Antibody mutations against a Chryseobacterium DUF5655 domain-containing protein

Target, the DUF5655 domain-containing protein from Chryseobacterium: METITQHQKQFQYAEAYISDMLMLKNIFLETQHLKKADHSFGLPFLLAKNDREVIAFASLIVNEKEKISFKIYDKNSMTEAEKRNFSSRAERYCRNNQTPNFQDPEQLKSSISSMISWLNTE

Starting antibody Fv, with residues numbered sequentially along each chain: VH: EVQLVQSGAEVKKPGSSVKVSCKASGGTFRDSLISWVRQAPGQGLEWMGGIIIIYGTANYAQKFQGRVTITADESTSTAYMELSSLRSEDTAVYYCARENMRVVLEDDNSWGQGTLVTVSS VL: NFMLTQPHSVSESPGKTVTISCTRSSGKFYPFFLYWYQQRPGSAPTTVIYRGKYRPSGVPDRFSGSIDSSSNSASLTISGLKTEDEADYYCQSFDSSLKYVVFGGGTKLTVL

Folding the sequences together gives this model.
Amino acid sequence: METITQHQKQFQYAEAYISDMLMLKNIFLETQHLKKADHSFGLPFLLAKNDREVIAFASLIVNEKEKISFKIYDKNSMTEAEKRNFSSRAERYCRNNQTPNFQDPEQLKSSISSMISWLNTE
Amino acid sequence: EVQLVQSGAEVKKPGSSVKVSCKASGGTFRDSLISWVRQAPGQGLEWMGGIIIIYGTANYAQKFQGRVTITADESTSTAYMELSSLRSEDTAVYYCARENMRVVLEDDNSWGQGTLVTVSS
Amino acid sequence: NFMLTQPHSVSESPGKTVTISCTRSSGKFYPFFLYWYQQRPGSAPTTVIYRGKYRPSGVPDRFSGSIDSSSNSASLTISGLKTEDEADYYCQSFDSSLKYVVFGGGTKLTVL
Repeated sequence: METITQHQKQFQYAEAYISDMLMLKNIFLETQHLKKADHSFGLPFLLAKNDREVIAFASLIVNEKEKISFKIYDKNSMTEAEKRNFSSRAERYCRNNQTPNFQDPEQLKSSISSMISWLNTE
Repeated sequence: EVQLVQSGAEVKKPGSSVKVSCKASGGTFRDSLISWVRQAPGQGLEWMGGIIIIYGTANYAQKFQGRVTITADESTSTAYMELSSLRSEDTAVYYCARENMRVVLEDDNSWGQGTLVTVSS
Repeated sequence: NFMLTQPHSVSESPGKTVTISCTRSSGKFYPFFLYWYQQRPGSAPTTVIYRGKYRPSGVPDRFSGSIDSSSNSASLTISGLKTEDEADYYCQSFDSSLKYVVFGGGTKLTVL
């Protein structure tokens, strides 16, 4: 029985910094076919990178039930397995984070509004 | 809780240079913007410049361009500010301040205790 | 670039409410990049408001921040004034490139 070394050909995951936001705005606008960011842009917290290039990000949102959730925005089509893997990492990140943007929907809404106001200024 | 501890007070002669250190503990140094802010006696806060640690890039207020150098050492979690060609009007308390550059987390801004630099003949 | 203008001083009695303004000379305030600092005599500044309206742990809820887009002005409001609130207060923001930081000139609050 040959043991196949499983390559970690997964994307590199990184946390989102304020300096990433203009690039993430561009990914969002292109993938959503929009001219301006809206509240579904959310508050980004996790990036997926392929060879230093950001190809997707996960962003905190307040869903229709007024609960904190996240969305994933993909620059290129990830496979379904790749999306599930990134989604699993994003879910674990949210579950393990106890800071107010992850716990208080009203605070998150305010943070998202502040982000969008900034991103839509030219 | 991020704590910033600065180097001790200095007395300098005009024309010399001073280098102040700012050591961070608690939190993630790599996530930081470290700013240097001075306050002359009886005056307000004046931003001199800052460094975004993850990028290693420093930016300076126009007033100090050419006289100030801001650097950081990730291995010791320490930022430095060097001000050259000192004049009596550079007598001030010099603060470092940290801002968290991570978007999704609470900003846990903190200030160092300040470093008095006295420039006298 | 731009300036942040604050009144030089304000005063009010204990138990009352005071508002300290911070007016941006050009460009818009972004709540995400708006901070307020308190500095008591002989001490380093401390943060009382970050990202427009949030309070660090230990800052009482009688401190609040707001922005008025029509006047391009930010405000720090302190209700239920206490004598320990007597301090200098500074607003801070970033330029649009996020490379440069600007402080307001500071406001001395006297609690009489």

All structures and effects described here come from computational prediction, not from measurement.

1. The starting antibody is the first reference. What happens when it receives heavy-chain L105R in CDR-H3 and light-chain Y30N in CDR-L1? Result: The pair is predicted to be neutral, and the reference stays. Arginine only grazes target T99, where leucine packs, while asparagine keeps the tyrosine's contact with target W118 but loses T121. Neither lost contact appears essential in this setting.

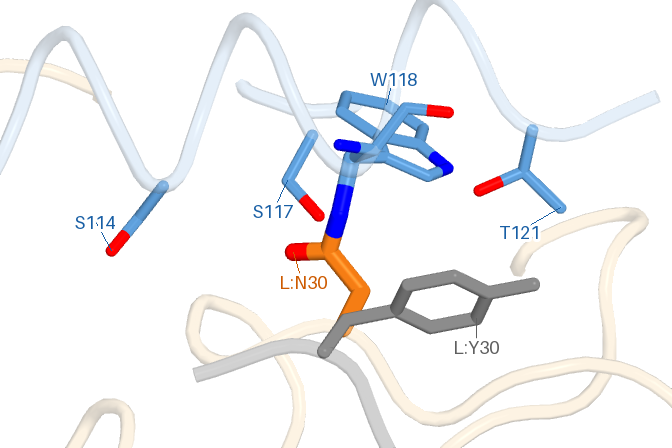
Light-chain Y30N beside target W118 and T121, with the old side chain in gray, the new one in orange and target residues in blue. Throughout, dashed lines are the polar contacts of just the one model drawn; the discussion ignores those that don't recur across predictions.

2. How does a design with heavy-chain I54V, V104T and D108P fare? Result: It is predicted to be strongly beneficial and becomes the reference. In CDR-H3, threonine retains valine's packing against target L43, F45 and F102 and the backbone hydrogen bond to N101, but loses L60. Heavy-chain position 54 still rests on target Y17, and position 108 has no lasting contact before or after. Heavy-chain E106 gains a hydrogen bond to target S111. These modest shifts do not explain so large a gain; proline may steady the loop, but no mutation is isolated.

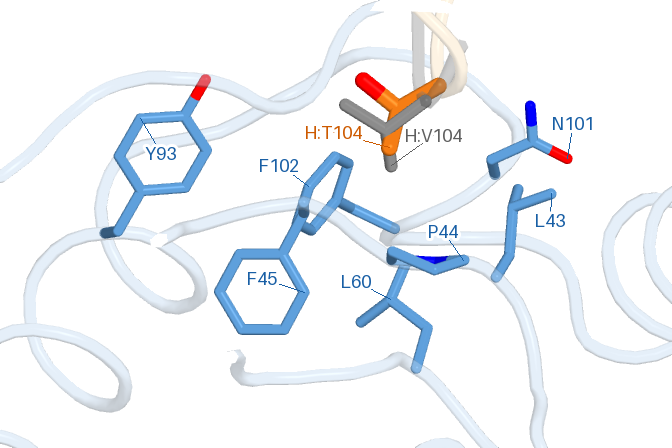
Heavy-chain V104T among target L43, F45, L60, N101 and F102.

3. What is the effect of heavy-chain R102Y with light-chain F33M? Result: A strongly deleterious effect is predicted, so neither is kept. The CDR-H3 tyrosine still lies against target E15 and Y17, but a hydrogen bond replaces arginine's salt bridge to E15. In CDR-L1, methionine reaches target I18 and gives up phenylalanine's contact with W118. Either the lost charge pair or the lost aromatic packing could be responsible.

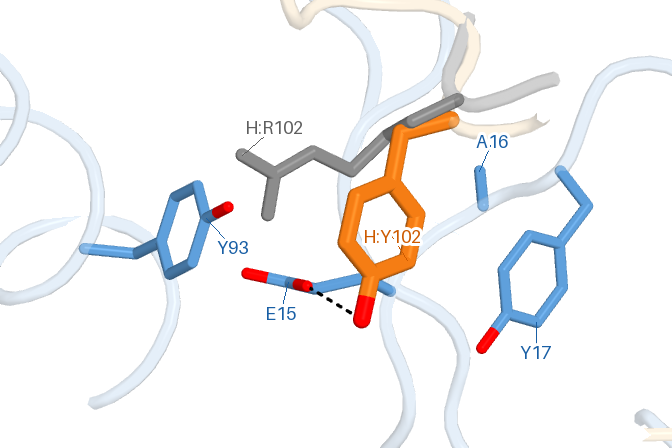
Heavy-chain R102Y with target E15, Y17 and Y93.

4. What follows from heavy-chain E106L and light-chain Y30F? Result: Together they are predicted to be beneficial, giving a new reference. Glutamate's hydrogen bonds to target N101 and S111 give way to leucine packing against Q107. Phenylalanine covers target W118 and T121 just as tyrosine does, so the hydroxyl seems dispensable. Stripping water from a carboxylate is costly, and removing the glutamate may spare that cost, although the mutations are not tested apart.

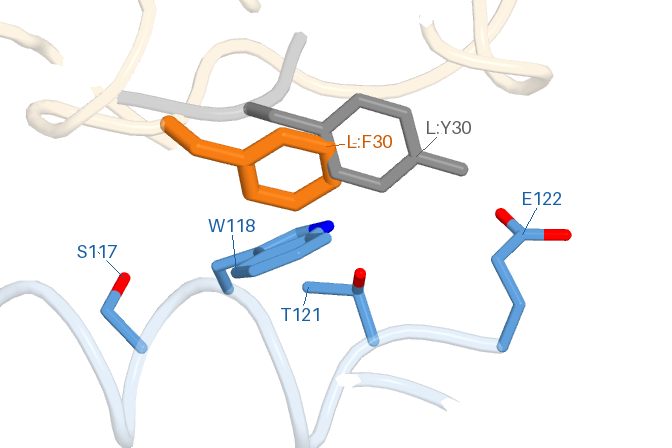
Light-chain Y30F next to target S117, W118 and T121.

5. How do heavy-chain Y55R and light-chain F94L compare with the reference? Result: The change is predicted to be neutral and is not adopted. In CDR-H2, tyrosine hydrogen-bonds to target D20, whereas arginine forms a salt bridge with D20 and a hydrogen bond to S19. The charge pair may add little because water competes for both partners. Light-chain position 94, in CDR-L3, has no persistent target contact with either side chain.

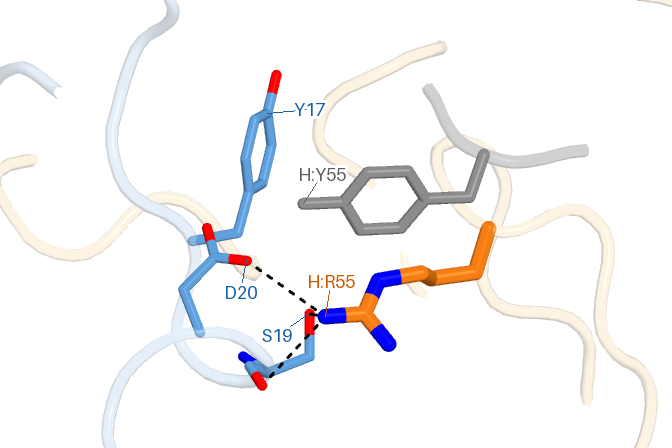
Heavy-chain Y55R near target Y17, S19 and D20.

6. What if heavy-chain Y55R comes with heavy-chain L105K and N109S instead? Result: This combination is also predicted to be neutral, leaving the reference in place. Arginine again engages target S19 and D20. Lysine merely brushes target T99, and heavy-chain position 109 remains out of steady contact. With different accompanying mutations giving the same outcome, the added salt bridge seems to offer no advantage over tyrosine.

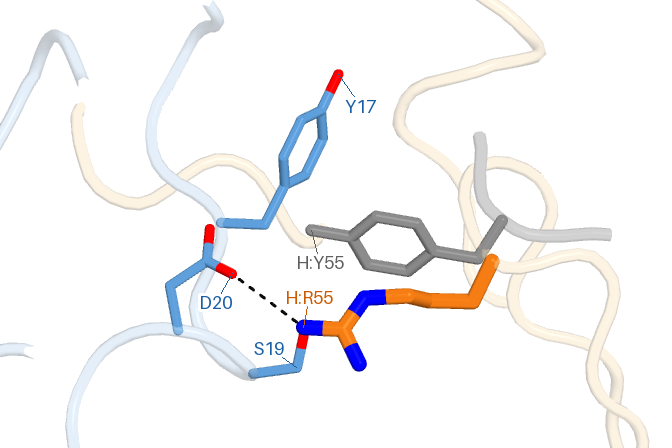
Target Y17, S19 and D20 around heavy-chain Y55R.

7. What comes of restoring two starting residues through heavy-chain L106E and P108D? Result: The reversal is predicted to be deleterious, so leucine and proline stay. Glutamate hydrogen-bonds to target N101, Q107 and S111 in place of leucine's packing on Q107, and aspartate finds no regular partner on the target. Light-chain Y54 also loses its hydrogen bond to target S110. The new bonds may not repay the cost of burying charge, or the loop may suffer from losing proline.

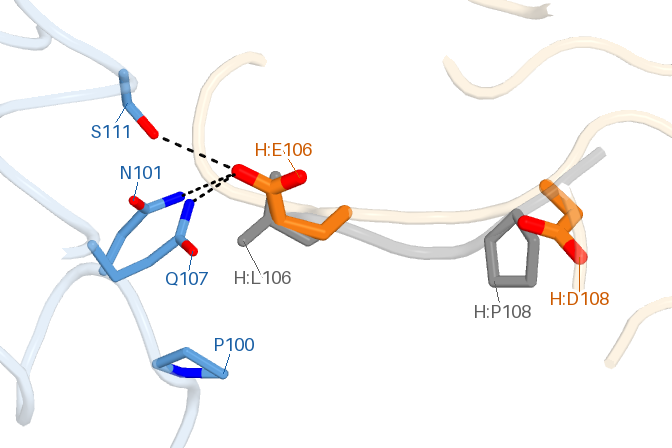
Heavy-chain L106E and P108D with target N101, Q107 and S111.

8. How does the antibody respond to heavy-chain A58T plus light-chain P31D and F32I? Result: The set is predicted to be beneficial, and all three enter the reference. In CDR-L1, aspartate hydrogen-bonds to target S114, against which proline only packs. Isoleucine sits against target S114 and W118, whereas phenylalanine meets I18 and M115. Heavy-chain position 58 in CDR-H2 makes no sustained contact, so the light-chain pair is the likelier source of the gain.

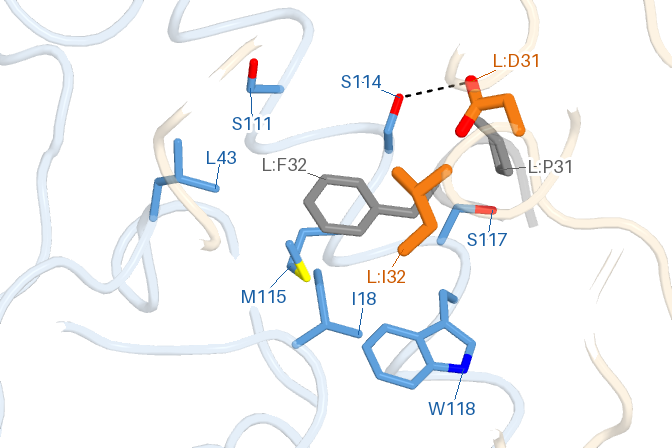
Light-chain F32I and P31D facing target I18, S114, M115 and W118.

9. What do heavy-chain D31I and R102L do alongside light-chain D31Q? Result: They are predicted to be neutral, and the reference is unchanged. The CDR-H1 isoleucine stays against target Y17 without aspartate's hydrogen bond, and glutamine preserves the bond to target S114. Leucine packs against target E15 and Y17 but cannot form arginine's salt bridge. That bridge therefore looks dispensable, suggesting that design 3 suffers from the tyrosine's shape or from losing light-chain F33.

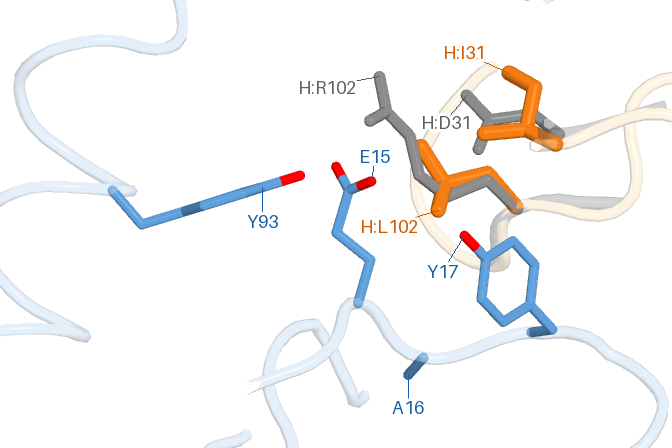
Heavy-chain R102L and D31I beside target E15 and Y17.

10. What is the outcome of heavy-chain V103I with light-chain F30S and I32L? Result: These mutations are predicted to be deleterious and are dropped. The CDR-H3 valine nestles among target A16, Y17, I18, M21, L43 and P44. Isoleucine keeps the backbone hydrogen bond to target A16 and reaches M115, but loses Y17, L43 and P44. Serine loses target S117 and T121, while leucine adds target M115. A poorer pocket fit and the missing aromatic ring are both plausible causes.

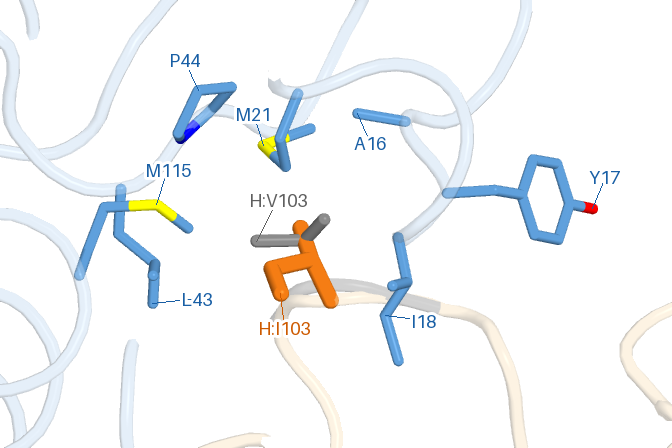
Heavy-chain V103I among target A16, I18, M21, L43, P44 and M115.

11. How do heavy-chain D31W and V54W perform with light-chain F30H? Result: The reference stands, as this design is predicted to be deleterious. Both tryptophans contact target Y17, and the one at position 31 adds target E15 while forfeiting the hydrogen bond to Y17. Histidine retains target W118 and T121 but not S117. Heavy-chain Y55 and M101 also lose packing, which hints that the bulky rings displace their neighbors.

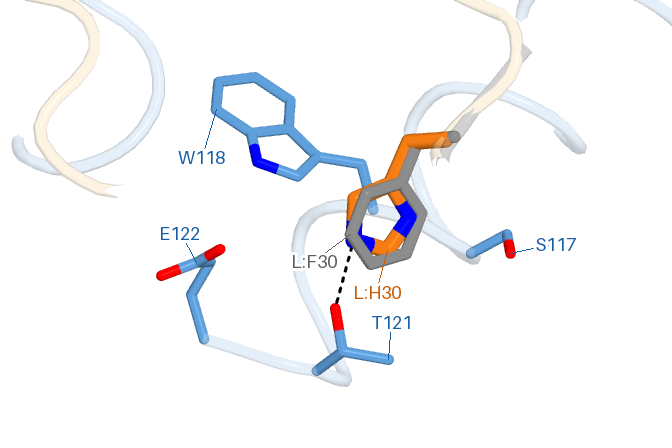
Light-chain F30H with target S117, W118 and T121.

12. What happens with heavy-chain M101I, L105T and L106S, all in CDR-H3? Result: The overall effect is predicted to be neutral, and none is carried forward. Isoleucine keeps methionine's backbone hydrogen bond to target I18, while its packing moves from I18 to Y17. Threonine only skims the target, and serine contacts target P100 instead of Q107. Tolerance of serine suggests that avoiding glutamate at heavy-chain position 106 matters more than having leucine.

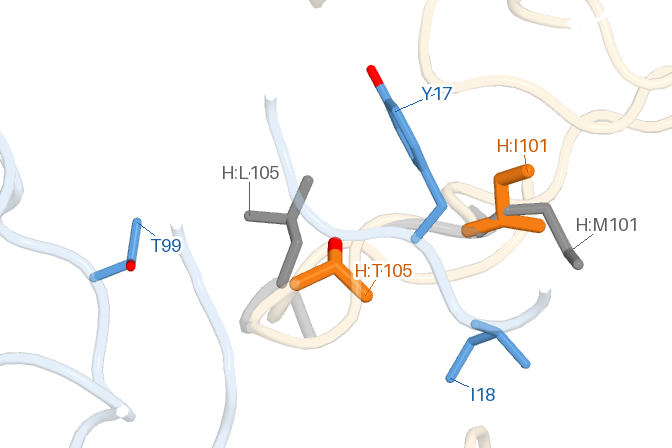
Heavy-chain M101I and L105T near target Y17, I18 and T99.

13. Where do heavy-chain V103G and L105F, with light-chain Y54R, leave the design? Result: They are predicted to be deleterious and are set aside. Glycine has no side chain to fill valine's pocket, and the backbone hydrogen bond to target A16 disappears. Phenylalanine scarcely reaches target N101. In CDR-L2, arginine keeps a hydrogen bond to target Q107 without tyrosine's packing. The emptied hydrophobic pocket is the likeliest cause, though it is not tested alone.

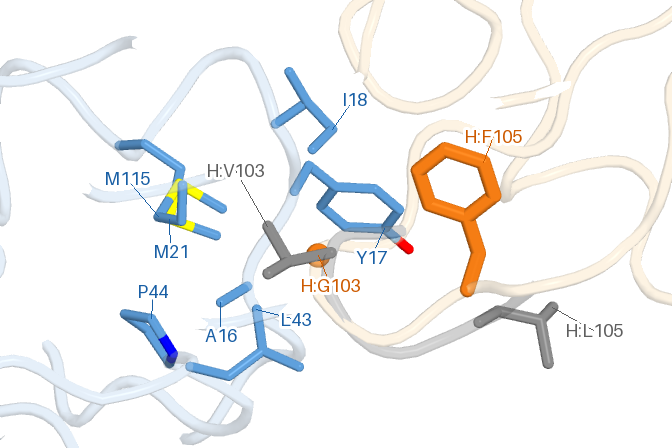
Heavy-chain V103G and L105F with target A16, Y17, I18, M21 and L43.

14. What if heavy-chain V103I and L106E are combined with light-chain I32L? Result: A deleterious effect is predicted, and the reference holds. The heavy-chain isoleucine again shifts toward target M115, this time also losing the backbone bond to A16. Glutamate trades packing on target Q107 for hydrogen bonds to N101 and S111, and light-chain Y54 lets go of target Q107. The light-chain leucine keeps target S114 and W118, so the contacts point toward the heavy-chain mutations without separating them.

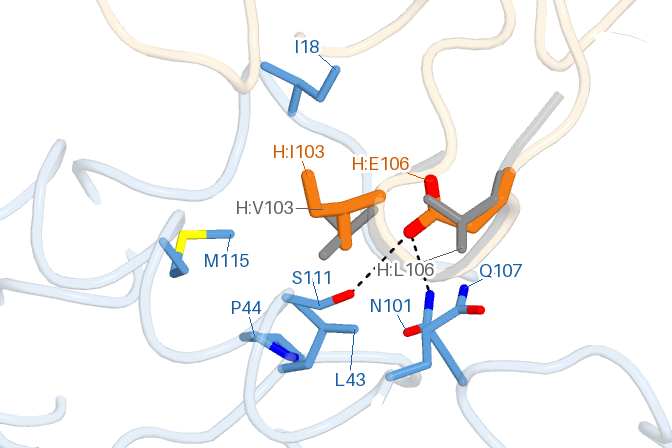
Heavy-chain V103I and L106E alongside target I18, N101, Q107, S111 and M115.

15. What does heavy-chain D31Y bring when paired with light-chain S96N? Result: The pair is predicted to be deleterious and is not retained. Tyrosine packs against target E15 and Y17, hydrogen-bonding to E15 where aspartate bonds to Y17. Meanwhile, heavy-chain M101 and R102 lose packing on target I18 and Y17, respectively. The CDR-L3 mutation removes only a glancing contact with target E122. As in design 11, a large ring at heavy-chain position 31 may crowd nearby residues.

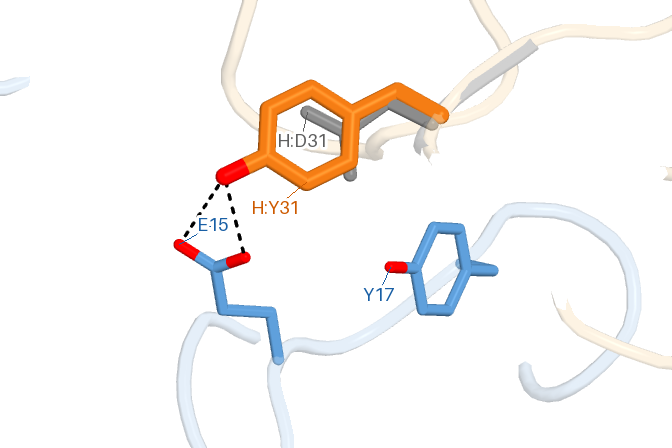
Heavy-chain D31Y next to target E15 and Y17.

16. How do light-chain I32Y, K53N and S96H affect the design? Result: They are predicted to be neutral, so the reference remains. Tyrosine keeps target S114 and W118, adding packing on I18 and M115 and a backbone hydrogen bond to S114. Asparagine loses lysine's hydrogen bond to target S110, and histidine makes only faint contacts. Heavy-chain T104 also slips away from target L43. Gains and losses may cancel, or each may matter little.

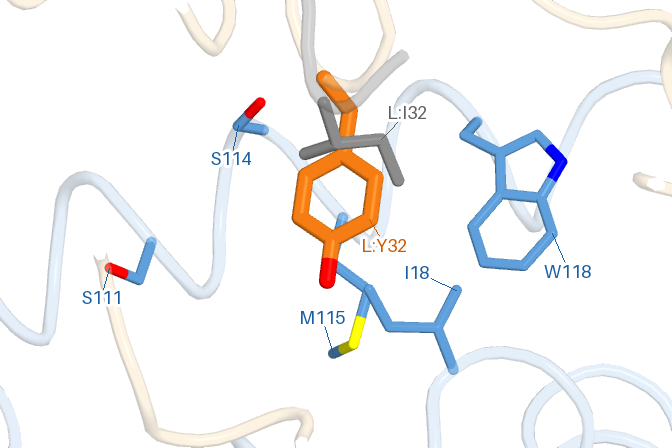
Light-chain I32Y among target I18, S114, M115 and W118.

The best design overall is design 8, which carries heavy-chain I54V, A58T, V104T, E106L and D108P with light-chain Y30F, P31D and F32I. Relative to the start, this set is predicted to be strongly beneficial, and its interface is modelled with confidence.

Final sequence: VH: EVQLVQSGAEVKKPGSSVKVSCKASGGTFRDSLISWVRQAPGQGLEWMGGIIIVYGTTNYAQKFQGRVTITADESTSTAYMELSSLRSEDTAVYYCARENMRVTLLDPNSWGQGTLVTVSS VL: NFMLTQPHSVSESPGKTVTISCTRSSGKFFDIFLYWYQQRPGSAPTTVIYRGKYRPSGVPDRFSGSIDSSSNSASLTISGLKTEDEADYYCQSFDSSLKYVVFGGGTKLTVL

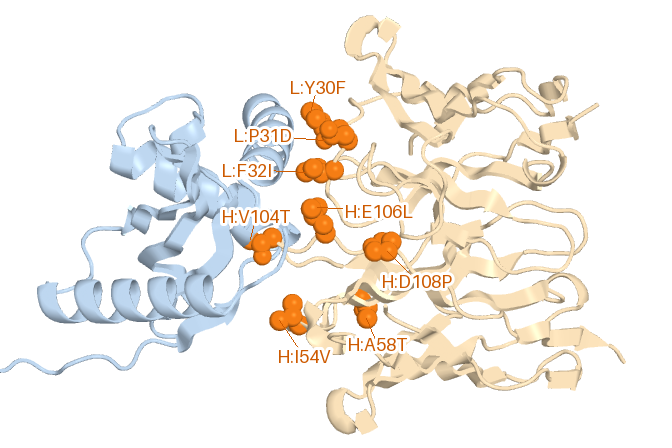
The final complex, with the target in pale blue, the antibody in pale orange and side chains that differ from the start as orange spheres.

Against this target, the predictions favor an interface centered on CDR-H3. Heavy-chain positions 101 and 103 pair their backbones with target I18 and A16, and valine at 103 fills the hydrophobic pocket around target M21 and L43. Heavy-chain T104 lies against target L43, F45 and F102, and the loop does best with an uncharged residue at 106 and proline at 108. Heavy-chain position 102 accepts arginine or leucine against target E15 and Y17, while position 105 tolerates varied side chains.

On the light chain, the predictions favor hydrophobic cover for target W118 from F30, I32, F33 and L98. Beside this patch, aspartate or glutamine at light-chain position 31 hydrogen-bonds to target S114, and light-chain Y54 engages target Q107.

The predictions disfavor designs with glycine or isoleucine at heavy-chain 103, glutamate at heavy-chain 106, large aromatics at heavy-chain 31, serine or histidine in place of light-chain F30, or heavy-chain R102Y together with light-chain F33M. Because every design changes several residues, these preferences are inferences. Taken together, they favor well-fitted packing and preserved backbone pairing over extra salt bridges or side-chain hydrogen bonds.